Mutations in a minibinder designed against a bacterial Rieske (2Fe-2S) protein

Target sequence: MGEFIKAINKSDVPANEGRVIEVKGKQIALFNVEGKICAIDNICVHRGGPLGEGSLDGTIVTCPWHGWQYDVTTGVSPVNPAAKVQTFPCKVEGNDILVEV

Starting binder sequence: SNAEDARRFLRLIREFERALRILRRKNPKLARNYERILEGFKREFRENPIPTREQLEDLAYALYVVRFNAAQ

The site on the target combines strand residues, including Ser55 to Asp57, Thr62 and Gly67 to Gln69, with loops carrying His46 and Arg47, Pro64 to His66, and Pro78 to Asn80. The binder meets it mainly through its second and third helices. All structures and effects on binding are computed, not measured. Each round mutates the running best, initially the starting binder, and is compared with it.

Round 1 combines p.Phe41Met in helix 2 with p.Val65Tyr in helix 3. Phe41 rests on target His66, and Val65 on target Gln69 and Val79. Introduced into this binder, the pair is a large predicted setback. Met41 still meets His66, while Tyr65 trades target Gln69 for Trp68. Binder Ile37 and Asp58 gain contacts, but binder Asn27 and Phe68 lose theirs with target Asp57 and Pro78. The bulky tyrosine may shift the binder, though neither mutation is tested alone.

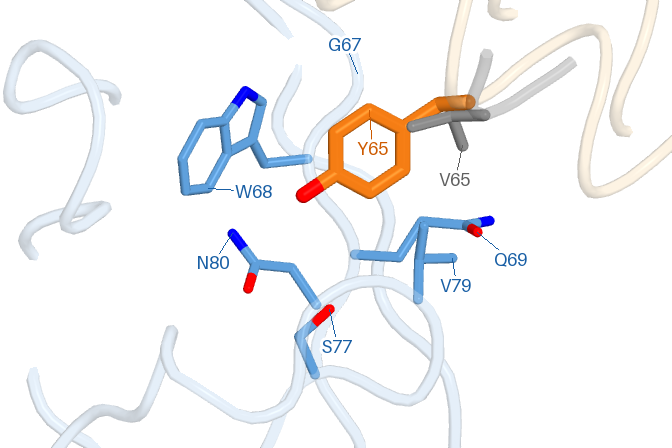
p.Val65Tyr near target Trp68, Gln69 and Val79, with the old side chain gray, the new one orange and target residues blue. Each close-up shows one of several predicted models, with close polar atoms joined by dashes; the text follows the consensus of the predictions, so the two can differ.

Round 2 makes p.Tyr34Phe in helix 2. Tyr34 lies against target Thr62 and Gly67 and hydrogen-bonds to the Gly67 backbone. The predicted consequence for complex formation is a gain, and the mutation is carried forward. Phe34 keeps the packing without the hydrogen bond, which suggests that the hydroxyl does not repay the cost of taking it out of water.

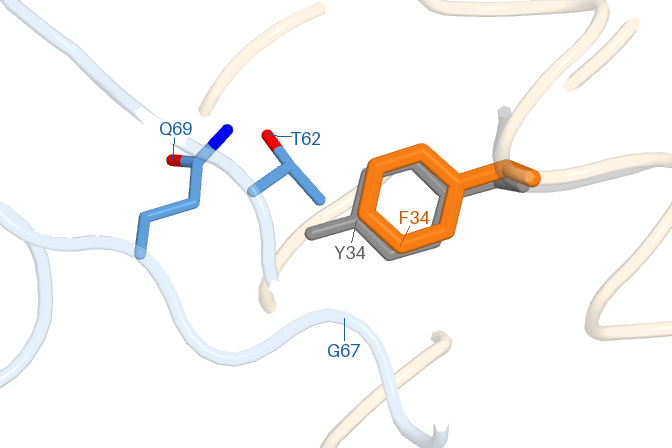
p.Tyr34Phe beside target Thr62, Gly67 and Gln69.

Round 3 tests p.Phe68Val in helix 3, where the ring covers target Pro78 and Val79. The mutation weakens predicted binding. Val68 reaches only Val79, and binder Val65 loses its own contact with that residue. A short side chain probably leaves this nonpolar patch poorly covered.

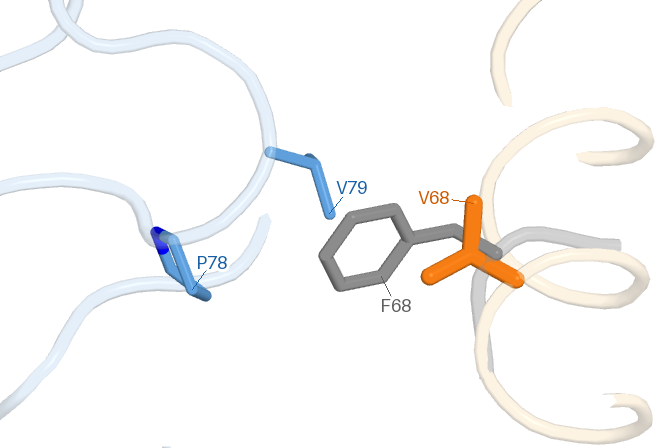
p.Phe68Val beside target Pro78 and Val79.

Round 4 brings p.Ile37Lys to helix 2, where isoleucine sits against target Pro64 and His66. Introducing it sharply lowers predicted affinity. Lys37 hydrogen-bonds to the Pro64 backbone and touches target His66 and Gly67, while binder Glu54 gains a salt bridge to target Arg47. These polar gains apparently cannot offset placing a charge where a compact hydrophobic group fits.

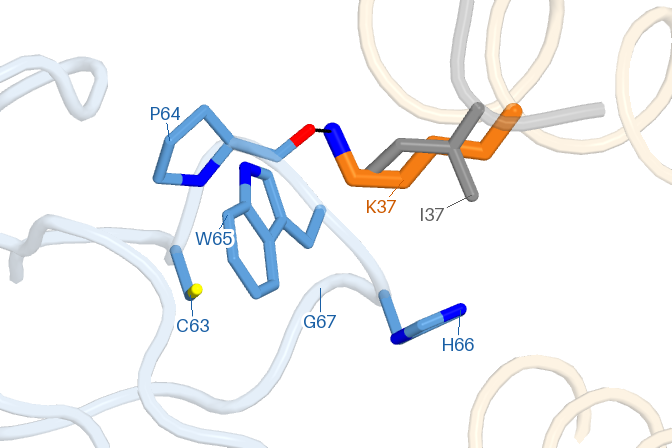
p.Ile37Lys beside target Pro64, His66 and Gly67.

Round 5 pairs p.Leu30Glu with p.Phe34Tyr, both in helix 2. Leu30 only grazes target Thr62 and Gln69, and Phe34 lies on target Thr62 and Gly67. The modelled effect is a severe impairment. Tyr34 regains its backbone hydrogen bond, and the salt bridge from binder Glu54 appears again. Glu30 hydrogen-bonds to Thr62 and Gln69 but brings its negative charge close to target Asp57. Repulsion plausibly adds to the cost of undoing round 2.

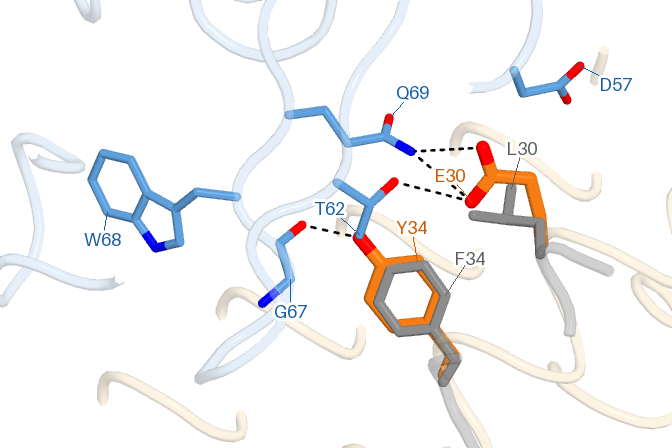
p.Leu30Glu and p.Phe34Tyr near target Asp57, Thr62, Gly67 and Gln69.

Round 6 combines p.Phe41Val, at the contact with target His66, and p.Tyr61Ile, whose original ring in helix 3 spans target Trp68 and Val79. Applied to the running best, the pair is predicted to strongly disfavor binding. Val41 has no lasting contact with the target, and Ile61 retains only Trp68. Both side chains seem too short to replace the rings, although their separate costs are unknown.

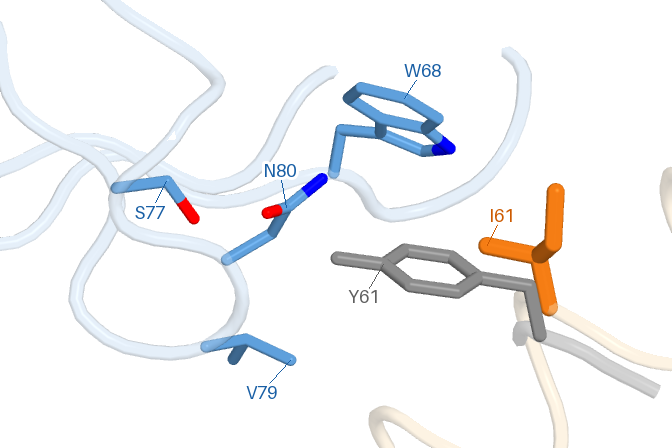
p.Tyr61Ile near target Trp68 and Val79.

Round 7 makes p.Leu30Phe, replacing the leucine that brushes target Thr62 and Gln69. In this binder, it is a major setback for predicted binding. Phe30 lies against target Asp57 and Ile60 instead. A large nonpolar ring may suit the neighborhood of a carboxylate poorly, since it can displace water without supplying a hydrogen bond.

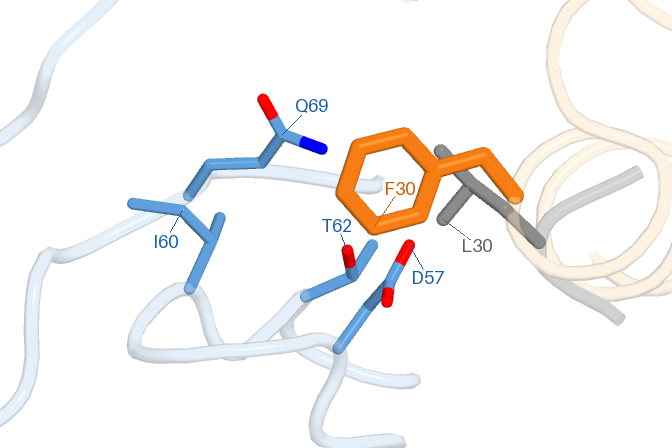
p.Leu30Phe among target Asp57, Ile60, Thr62 and Gln69.

Round 8 applies p.Phe34Asn to the ring on target Thr62 and Gly67. The computed result for complex formation is a heavy loss. Asn34 makes no persistent contact with the target. Glycine leaves the backbone exposed for a flat ring to lie against, and a small polar amide probably cannot fill that space.

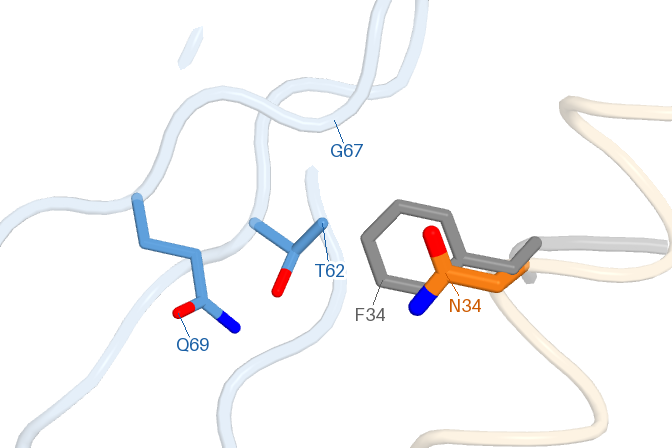
p.Phe34Asn beside target Thr62, Gly67 and Gln69.

Round 9 tests p.Asp58Lys in helix 3. Asp58 hydrogen-bonds to target His46, packs against His46 and His66, and forms a salt bridge with target Arg47. The mutation greatly weakens predicted binding. The binder can no longer be placed reliably, so its new contacts are unknown. Reversing the charge presumably turns attraction to Arg47 into repulsion.

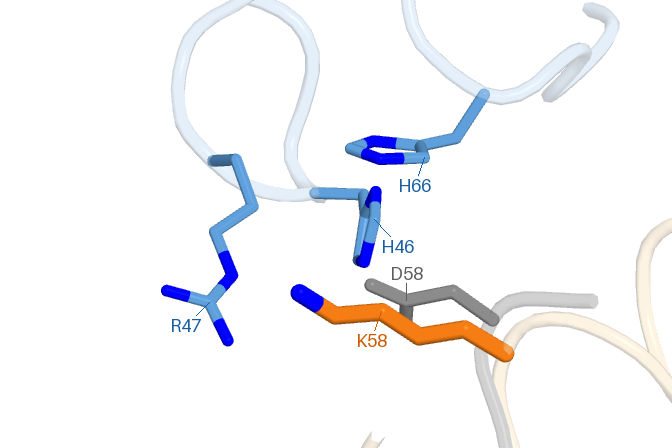
p.Asp58Lys near target His46, Arg47 and His66.

Round 10 makes p.Phe34Ile, again at the contact with target Thr62 and Gly67. Introducing it lowers predicted affinity steeply, and no dependable bound arrangement emerges. Together with the tyrosine and asparagine variants, this suggests that the position needs a flat aromatic shape as well as hydrophobicity.

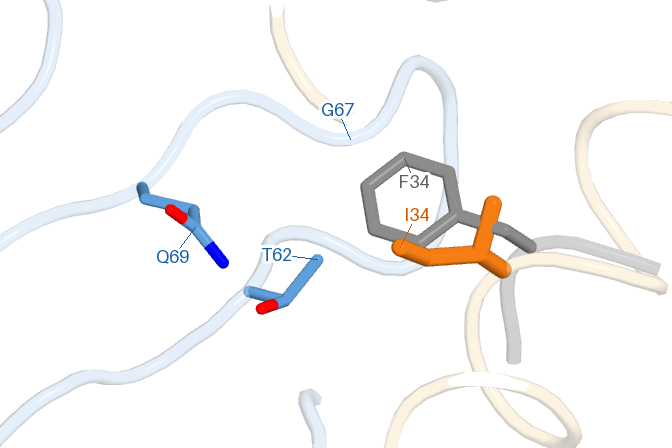
p.Phe34Ile, laid onto the earlier design's pose, beside target Thr62, Gly67 and Gln69.

Round 11 combines p.Asn27Gly, p.Ile37Leu, p.Phe68Leu and p.Asn69Gln. Asn27, in a binder loop, hydrogen-bonds to target Asp57, and Asn69, in helix 3, to target Gln69. Ile37 meets target Pro64 and His66, and Phe68 meets target Pro78 and Val79. The expected effect is a severe impairment. The position of the binder becomes uncertain, perhaps because so much of the interface changes at once, and no single mutation can be blamed.

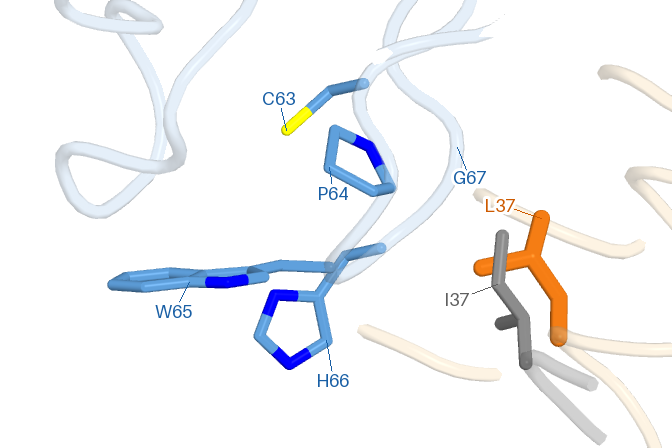
p.Ile37Leu near target Pro64, Trp65 and His66.

Round 12 pairs p.Leu30Gln with p.Val65Thr. Leu30 lightly touches target Thr62 and Gln69, while Val65 rests on target Gln69 and Val79. Applied to the running best, the pair favors binding in the prediction, and both mutations are kept. Gln30 lies against target Asp57 and hydrogen-bonds to Thr62 and Gln69, and Thr65 retains only the Gln69 contact. Glutamine offers the polar bonds seen with glutamate but without the charge, a plausible benefit, although the threonine may contribute too.

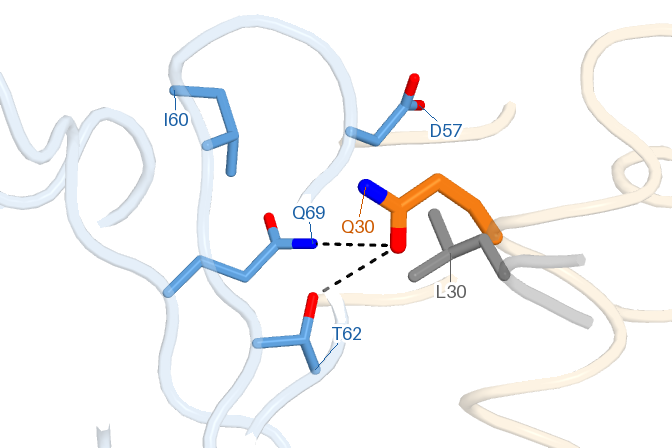
p.Leu30Gln among target Asp57, Ile60, Thr62 and Gln69.

Round 13 combines p.Glu15Gln, p.Phe16Met, p.Asn33Ala and p.Phe68Tyr. Glu15 and Phe16, in helix 1, have no stable contact with the target. Asn33, in helix 2, hydrogen-bonds to target Ser55, and Phe68 covers target Pro78 and Val79. The set is a predicted improvement and is carried forward whole. Gln15 and Met16 stay off the interface, Ala33 just brushes Ser55, and Tyr68 keeps the ring packing while adding a hydrogen bond to the Pro78 backbone. Binder Ile37 picks up a contact with target Pro64, and binder Gln30 loses its bond to target Thr62. The added hydroxyl is an appealing explanation, but its effect is not isolated.

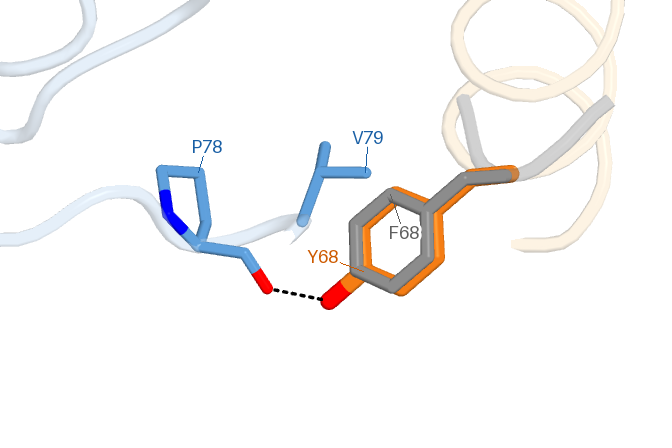
p.Phe68Tyr beside target Pro78 and Val79.

Round 14 makes p.Ile37Leu alone, at the contact with target Pro64 and His66. The predicted consequence for complex formation is a loss. Leu37 touches target Trp65 and His66 but not Pro64, and binder Phe41 comes away from His66. Because the two side chains are isomers, the position of the branch probably matters, both for fitting the target loop and for seating the neighboring ring.

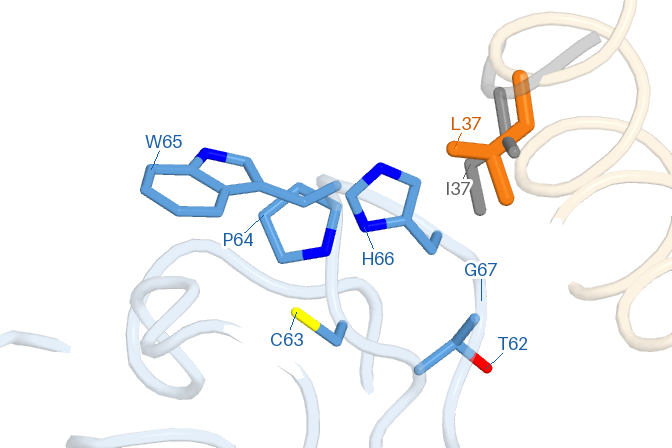
p.Ile37Leu beside target Pro64, Trp65 and His66.

Round 15 pairs p.Gln30Ala with p.Tyr68Trp. Gln30 lies against target Asp57, and Tyr68 covers target Pro78 and Val79 and bonds to the Pro78 backbone. The pair leaves predicted binding about unchanged and is not adopted. Ala30 scarcely reaches Asp57, and the binder's new tryptophan keeps the packing without the hydrogen bond. Binder Ile37 and Tyr61 lose contact with target Pro64 and Val79, respectively. The contacts do not explain the even result, as the larger ring may offset the losses or the lost contacts may matter little.

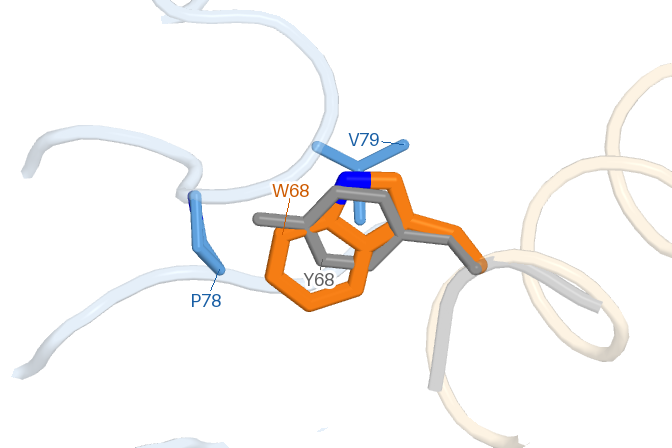
p.Tyr68Trp beside target Pro78 and Val79.

Round 16 combines p.Ile37Gln, at the contact with target Pro64 and His66, and p.Glu54Asp, in helix 3 against target Arg47. Introducing them lowers predicted affinity drastically, and the complex cannot be modelled with confidence. A polar residue at 37 may disrupt packing, as lysine seems to, and the shorter acid may reach Arg47 less well, but the effects cannot be separated.

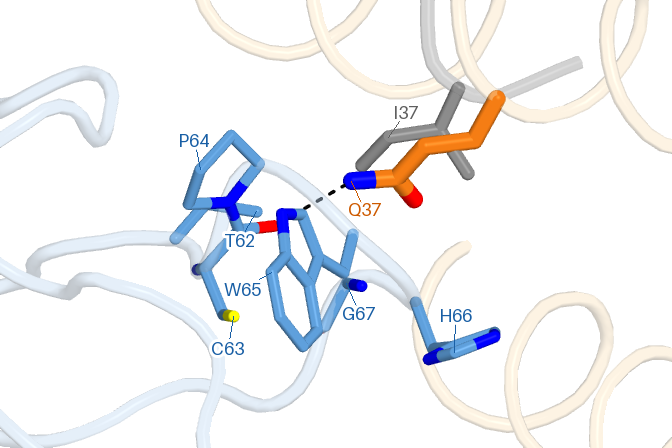
p.Ile37Gln near target Pro64, Trp65 and His66.

The best design overall comes from round 13 and carries p.Glu15Gln, p.Phe16Met, p.Leu30Gln, p.Asn33Ala, p.Tyr34Phe, p.Val65Thr and p.Phe68Tyr. Its interface is confidently modelled, and its predicted binding is far better than that of the starting binder.

Final binder sequence: SNAEDARRFLRLIRQMERALRILRRKNPKQARAFERILEGFKREFRENPIPTREQLEDLAYALYTVRYNAAQ

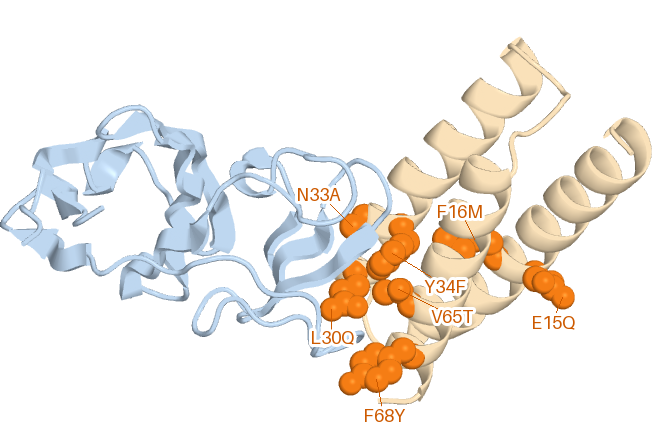
The final complex, with the target pale blue, the binder pale orange and side chains that differ from the start as orange spheres.

Against this target, the predictions favor phenylalanine at binder position 34, over target Thr62 and Gly67, and isoleucine at 37, against target Pro64 and His66. They favor aspartate at 58, facing target His46 and Arg47, and an aromatic ring at 68, over target Pro78 and Val79. Evidence from combined mutations also supports rings at binder positions 41 and 61, a small residue such as threonine at 65, and an uncharged, nonaromatic residue such as glutamine at 30. The predictions disfavor a positive charge at 37 or 58, shrinking the interface rings, and a bulky ring or, less certainly, an acid beside target Asp57. At positions 34 and 37, they favor well-fitting nonpolar side chains over those that add a hydrogen bond.